# Designing a minibinder against a putative restriction endonuclease

The target is a putative restriction endonuclease from Cyanophyceae.

Target sequence: MLTEIQQRHYTPEEYLELEEKADSKNEYIDGKIVSMTGGTPNHNDIAGNFYAYLKFALRNQSYKIFISDVRLWIPHYRIYTYPDVMVISGEPILQENRTDTVINPLIIRHLRNKNGEG

Starting binder: MTEEEQLQLVKGMAPNVEPSDPNDEDQIPSVIVFASGRMYRINLKEKTVKELTDEEKEEALFQ

Predicted complex (target, then binder):
């Protein structure tokens, strides 16, 4: 009897190579790659409203604010994710040897699909 | 900016966060704040701050 089915384990480097070739975004959590579904119009509207509010509220201050497509690396938990909105204090710090992955978030927001997903 | 200032900034944002459907209680408006090596969840509707446990951190970071 198999007591446990071993899931395929990916390294962060393997995830990044696969993600570079992928047609859509995927997240990574400590060896697992999980596909992201596209957002709904409501999801987009909520993210946009929050982004617009933050841009205005934080104007003239040293913050950068990103919406949707900027990848975040959190090395302690071995997580790659794409927050719907991300705030950086000062300038973004990039993962070594990359131009596309940020490591110094101040605030992130993830939105969930409301159509039965929570 | 200090940890307390960061938390107060985010708490002040709560009144201005509006979904397209304001009657939809299934989407809880919240954010994750990273301060001094700690992570907090701020509930933007209830305006509460909770420091996350290790178990909660992984779930909060993953969509």
């Amino acid at each position: 009897m198999l007591t446990e089915i071993q899931q395929r384990h990916y390294t962060p480097e393997e995830y990044l190579e696969l993600e570079e070739k992928a047609d859509s975004k995927n997240e990574y959590i400590d060896g697992k790659i999980v596909s992201m579904t596209g957002g709904t119009p409501n999801h987009n509207d909520i993210a946009g409203n929050f982004y617009a509010y933050l841009k205005f509220a934080l104007r003239n201050q040293s913050y950068k604010i990103f919406i949707s497509d900027v990848r975040l690396w959190i090395p302690h938990y071995r997580i790659y994710t794409y927050p719907d909105v991300m705030v950086i204090s000062g300038e973004p710090i990039l993962q070594e040897n990359r131009t596309d992955t940020v490591i110094n978030p101040l605030i992130i927001r993830h939105l969930r699909n409301k159509n039965g997903e929570g | 900016m200090t940890e307390e200032e960061q938390l107060q900034l985010v708490k002040g944002m709560a009144p201005n966060v509006e979904p397209s459907d304001p009657n939809d209680e299934d989407q809880i408006p919240s954010v994750i704040v990273f301060a001094s090596g700690r992570m907090y969840r701020i509930n933007l509707k209830e305006k509460t701050v909770k420091e996350l446990t290790d178990e909660e951190k992984e779930e909060a970071l993953f969509q």

All structures and binding outcomes here are computed predictions, and none has been measured.

## The binder's second helix and the loop after its first

The first candidate puts isoleucine in place of Phe62, in the binder's second helix, and predicted affinity is higher. Phenylalanine rests against the target's Glu27, Ile29 and Val34, whereas isoleucine meets its Ile29 and Ile79. Branched hydrocarbon side chains pack well together, which may explain the gain. This candidate becomes the parent sequence, the basis for further edits.

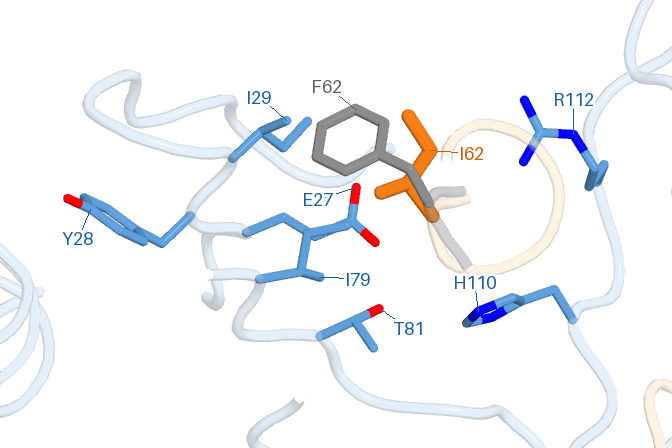
Isoleucine in place of Phe62 near target Glu27, Ile29 and Ile79, with the old side chain gray, the new one orange and target residues blue. In every panel, a dashed line is a polar contact in that particular model; the discussion ignores those that don't recur across predictions.

Leucine in place of Asn16 and histidine in place of Ser20, both loop edits, are together predicted to be harmful. Leucine reaches the target's Asn49, Phe50 and Tyr53, where asparagine had no stable partner. Neither residue at position 20 holds a contact in this comparison, so the contacts leave the decline unexplained.

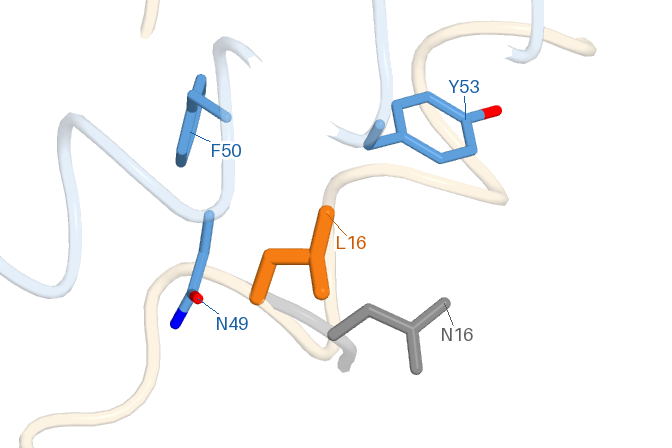
Leucine in place of Asn16, with target Asn49, Phe50 and Tyr53.

With lysine in place of Ile62, predicted affinity is far lower. The packing against the target's Ile29 and Ile79 gives way to a complex that cannot be modelled reliably. A charged side chain is probably a poor partner for this nonpolar patch.

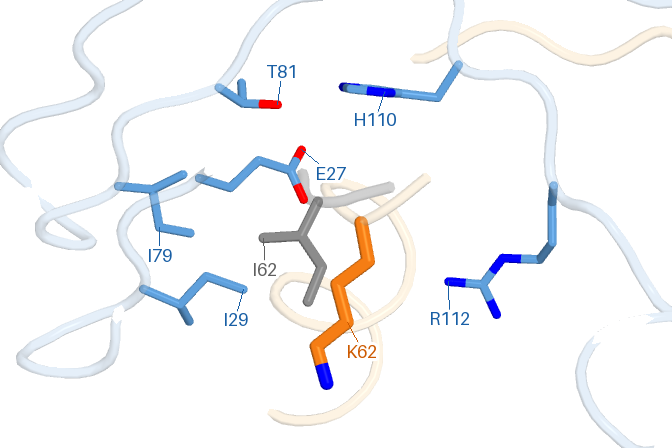
Lysine in place of Ile62, with target Glu27, Ile29 and Ile79.

Glycine in place of Ile62 is inferior by the score. Having no side chain, it only grazes the target's Glu27 and Ile29, and the binder's neighboring Gln63 loses its hold on target His110. The site seems to need hydrophobic bulk, and the parent sequence keeps isoleucine.

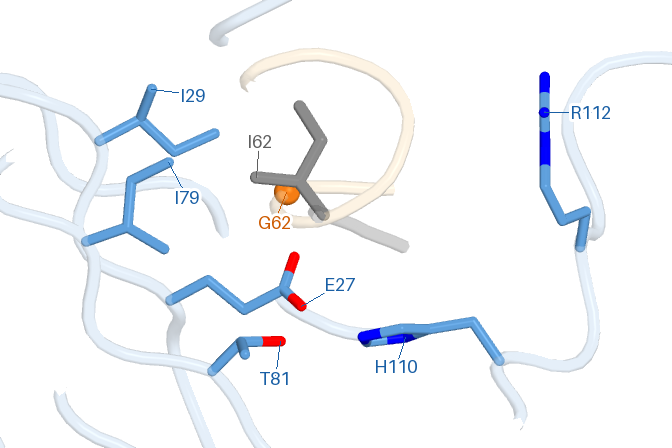
Glycine in place of Ile62, with target Ile29, Ile79 and His110.

## The second strand and the loop before the first

Proline in place of Arg41, in the binder's second strand, is predicted to be very harmful. Neither residue has a lasting target contact, yet the binder shifts, and its Leu61 leaves the target's Ile74 and Tyr77. Proline lacks the backbone NH used in strand pairing, so it may disturb the binder's own fold.

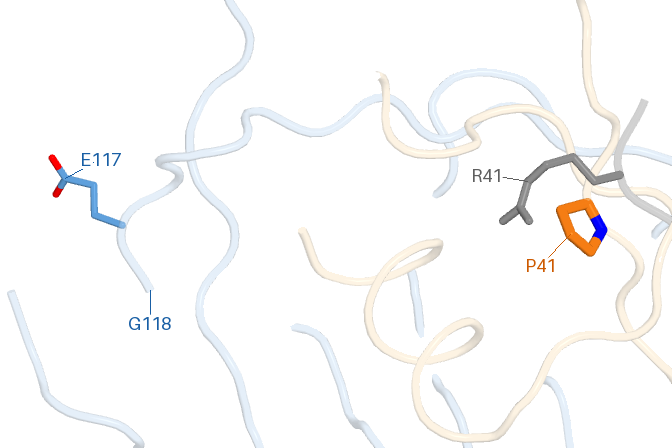
Proline in place of Arg41, with target Glu117 and Gly118.

Glutamate in place of the loop residue Asp26 leaves predicted affinity essentially unchanged. Aspartate only brushes the target's Lys114, and the longer acid finds no regular partner.

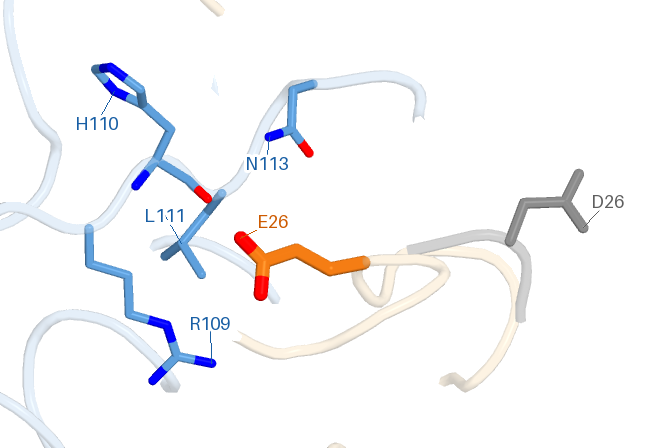
Glutamate in place of Asp26, with target Arg109, His110 and Asn113.

Leucine in place of Asp26 is predicted to be harmless. It makes only glancing contact with the target's Ile46. Since acidic and nonpolar side chains fare alike, this position probably contributes little. Neither Asp26 edit is kept.

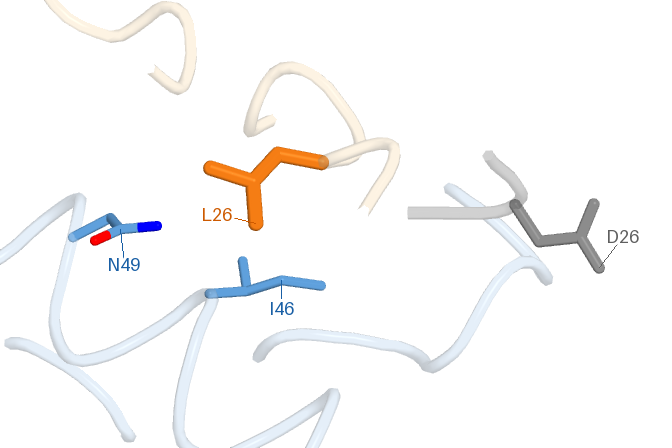
Leucine in place of Asp26, with target Ile46 and Asn49.

## Around the binder's chain ends

Leucine in place of both Asn16 and the terminal Gln63 gives a candidate that is far inferior by the score. The binder's Leu16 picks up target Tyr53. Its Leu63 still lies against target His110, but loses glutamine's hydrogen bonds to the target's Glu27, Tyr82 and His110. That loss is a plausible cause, although neither edit is tested alone.

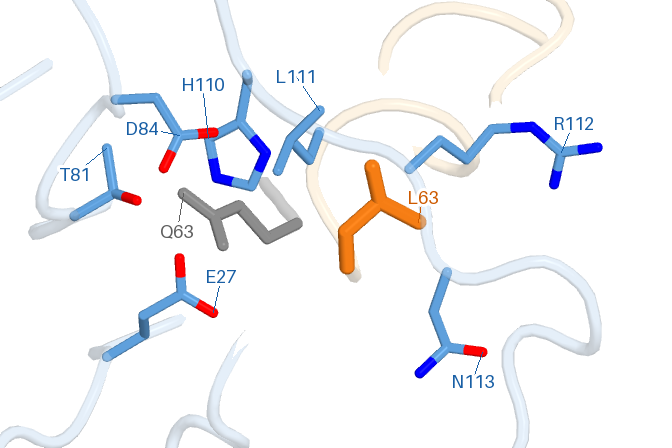
Leucine in place of Gln63, with target Glu27, Thr81 and His110.

Arginine in place of Ala60, in the second helix, makes predicted affinity much lower. Alanine sits lightly against the target's His110, and with arginine no dependable binding arrangement emerges. There may be too little room for a long, charged side chain.

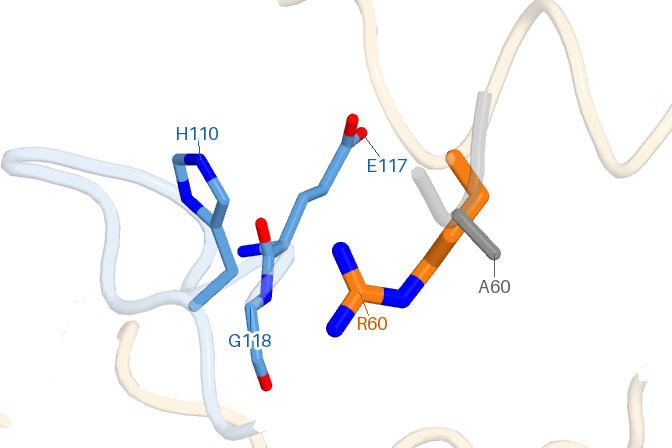
Arginine in place of Ala60, with target His110, Glu117 and Gly118.

Arginine in place of Met1, with aspartate in place of Glu59 in the second helix, is predicted to be harmless. Methionine skims the target's Gln61 and Tyr63, and glutamate skims its Arg112. Neither replacement keeps a contact, but there was apparently little to lose. The parent sequence stays as it is.

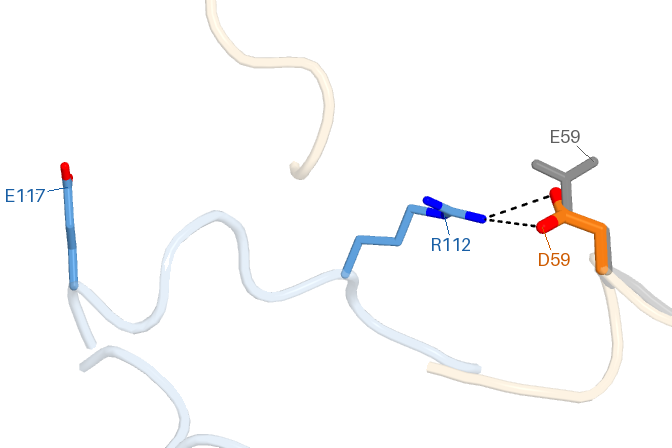
Aspartate in place of Glu59, with target Arg112 and Glu117.

## The first strand and its surroundings

Isoleucine in place of Ser30, in the binder's first strand, is inferior by the score. Serine has slight contact with the target's Arg109, and isoleucine only slight contact with its Ile108, Arg109 and His110. Meanwhile the binder's Val31 loses target Ile107. The added bulk may unsettle the strand without gaining useful packing.

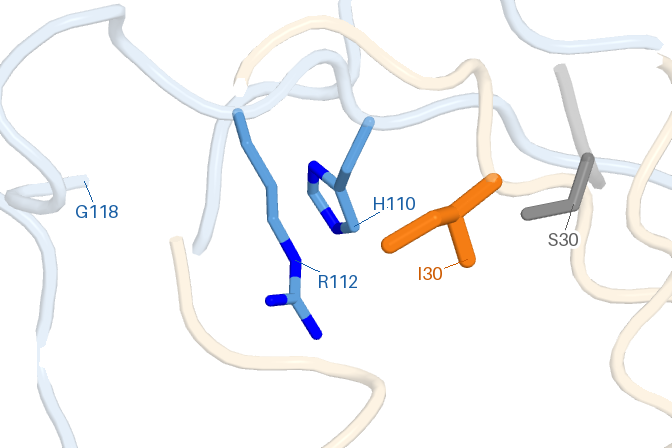
Isoleucine in place of Ser30, with target His110 and Arg112.

Predicted affinity is lower with valine in place of Phe34, in the same strand, and glutamate in place of Gln63. Phenylalanine covers the target's Pro105, Leu106 and Ile108 and pairs with the Leu106 backbone. The binder now shifts so that valine pairs with target Ile108, displacing its own Ile32, which suggests a slipped strand register. Glutamate also trades glutamine's hydrogen bonds for contact with target Gly118, so either edit could be responsible.

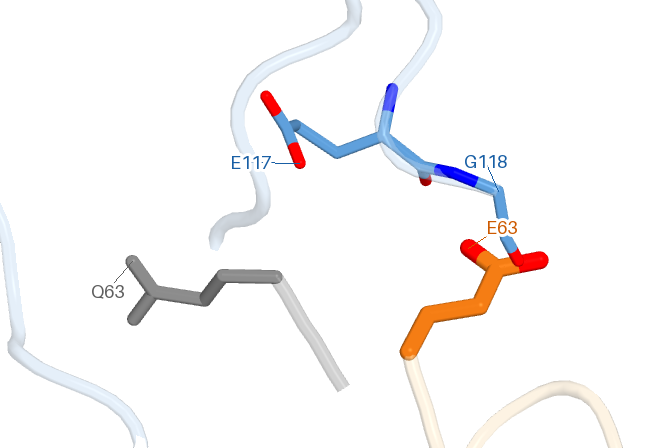
Glutamate in place of Gln63, with target Glu117 and Gly118.

Glutamine in place of Ile32 is predicted to be harmful. The backbone hydrogen bond to the target's Ile108 survives, but packing against that residue disappears. Strand pairing here seems to benefit from a nonpolar side chain as well.

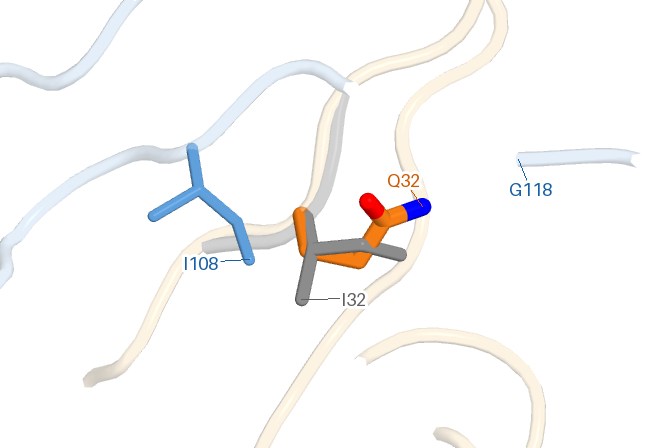
Glutamine in place of Ile32, with target Ile108 and Gly118.

Aspartate in place of the loop residue Gln27, with isoleucine in place of Pro29 in the first strand, is superior by the score. Glutamine's contacts with the target's Leu111 and Arg112 give way to a light touch on its Asn42 and Ile46. Position 29 grazes target Arg109 both before and after. The binder repositions: its Leu9 gains target Leu54 and its Val17 and Glu18 gain target Asn49, while its Val31 loses packing. Isoleucine suits a strand better than proline does, but the credit belongs to the pair. Both edits enter the parent sequence.

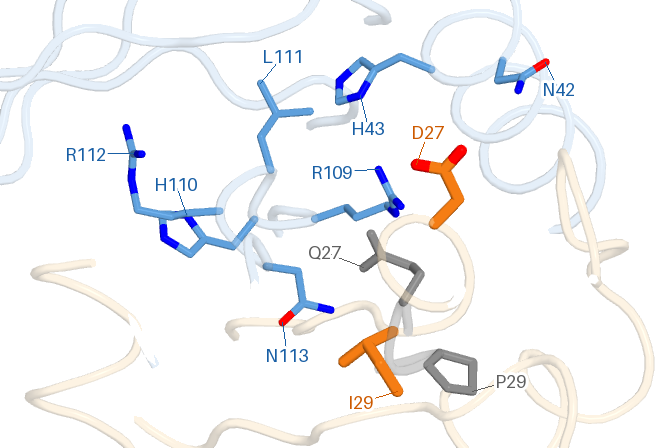
Aspartate in place of Gln27 and isoleucine in place of Pro29, with target Asn42, Arg109 and Arg112.

Glutamate in place of the loop residue Asp21, with serine in place of Phe34, is predicted to be strongly harmful. Glutamate turns a faint contact with the target's Asn42 into a hydrogen bond through its backbone, but the binder shifts and its Ser20 loses that partner. Serine gives up phenylalanine's packing on target Ile107 and scarcely reaches target Pro105 and Leu106. Losing the large ring is a likely cause, though it is not isolated.

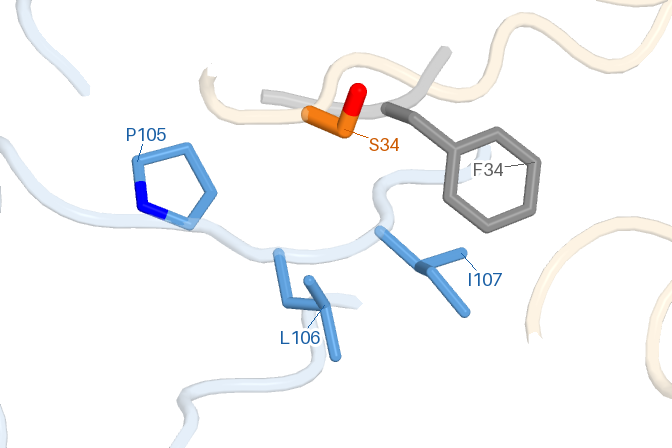
Serine in place of Phe34, with target Pro105, Leu106 and Ile107.

With isoleucine in place of Ala35, just beyond the first strand, predicted affinity is lower. Alanine packs against the target's Leu106 and bonds to its backbone, while isoleucine hardly meets it. The binder moves, and its Met13 loses target Phe50 and Tyr53. The branched side chain may fit this loop poorly.

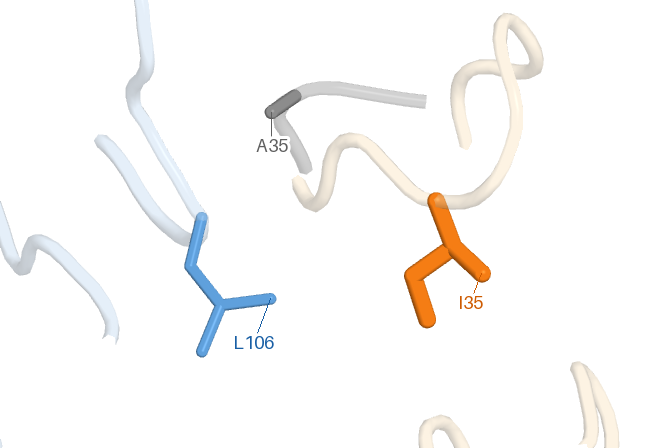
Isoleucine in place of Ala35, with target Leu106.

## The helices and the strand's edge

Proline in place of Ala35, with phenylalanine in place of Ile62, is predicted to be helpful. Proline forfeits alanine's contacts with the target's Leu106, so these are evidently dispensable. Isoleucine by now reaches only target Ile29, whereas in the shifted complex phenylalanine spans the target's Ile29, Asp30, Tyr77 and Ile79. The binder's Leu9 also gains target Tyr53 and Ile107. Both edits are carried forward, and their shares cannot be separated. Phenylalanine lost to isoleucine earlier, so the preferred hydrophobic residue may depend on how the binder sits.

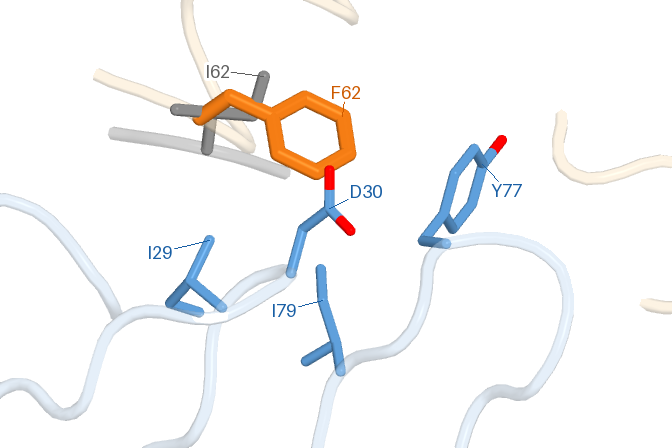
Phenylalanine in place of Ile62, with target Ile29, Asp30, Tyr77 and Ile79.

Isoleucine in place of Met13, in the first helix, makes predicted affinity higher, and the edit is kept. Both side chains lie against the target's Phe50 and Tyr53, but the less flexible isoleucine may pay a smaller penalty for settling there. Elsewhere, the binder's Asp27 gains a hydrogen bond to target Asn42, and its Glu18 loses packing on target Asn49.

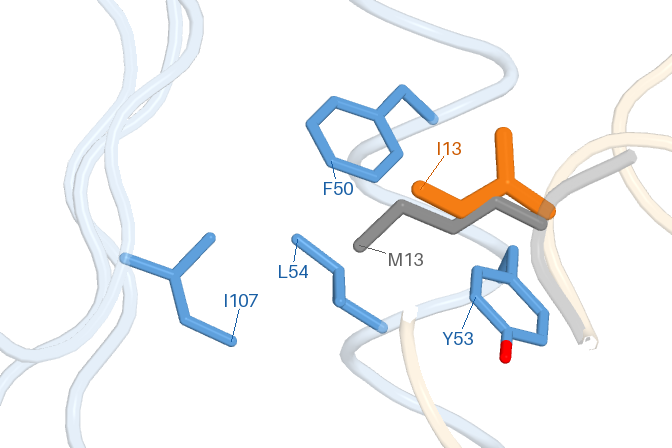
Isoleucine in place of Met13, with target Phe50, Tyr53 and Leu54.

## What the target wants

This last candidate is the best overall and is far superior to the starting binder by the score. It carries Ile13, Asp27, Ile29 and Pro35, with position 62 back at phenylalanine.

Final binder: MTEEEQLQLVKGIAPNVEPSDPNDEDDIISVIVFPSGRMYRINLKEKTVKELTDEEKEEALFQ

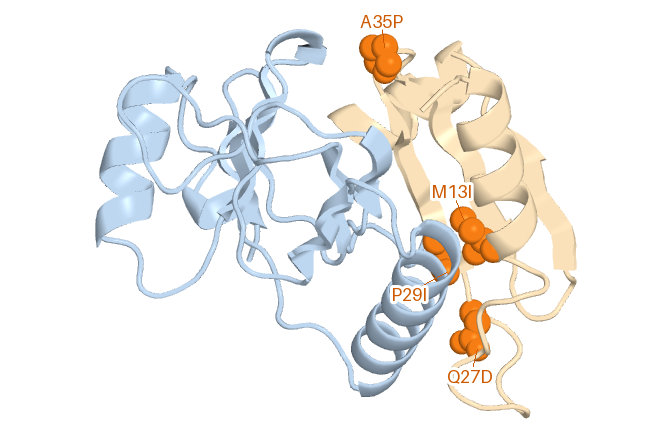
The whole final complex, with the target pale blue, the binder pale orange and side chains that differ from the start as orange spheres.

The predictions favor nonpolar side chains at binder positions 9, 13, 17 and 29, covering the target's helical face from Ile46 through Phe50 and Tyr53 to Leu58. At that face's edge, the binder's polar Ser20 and Asp27 bond to target Asn42. The favored designs also pair a strand with target residues 106 to 110, supported by the binder's hydrophobic Ile32 and aromatic Phe34. A further patch, the target's Ile29, Tyr77 and Ile79, takes leucine at binder position 61 and isoleucine or phenylalanine at 62.

In the binder, the predictions argue against lysine or glycine at 62, arginine at 60, glutamine at 32, isoleucine at 30 or 35, and proline at 41. Shrinking Phe34 or replacing Gln63 also looks risky, although those edits appear only in pairs. Positions 1, 26 and 59 tolerate the edits tried.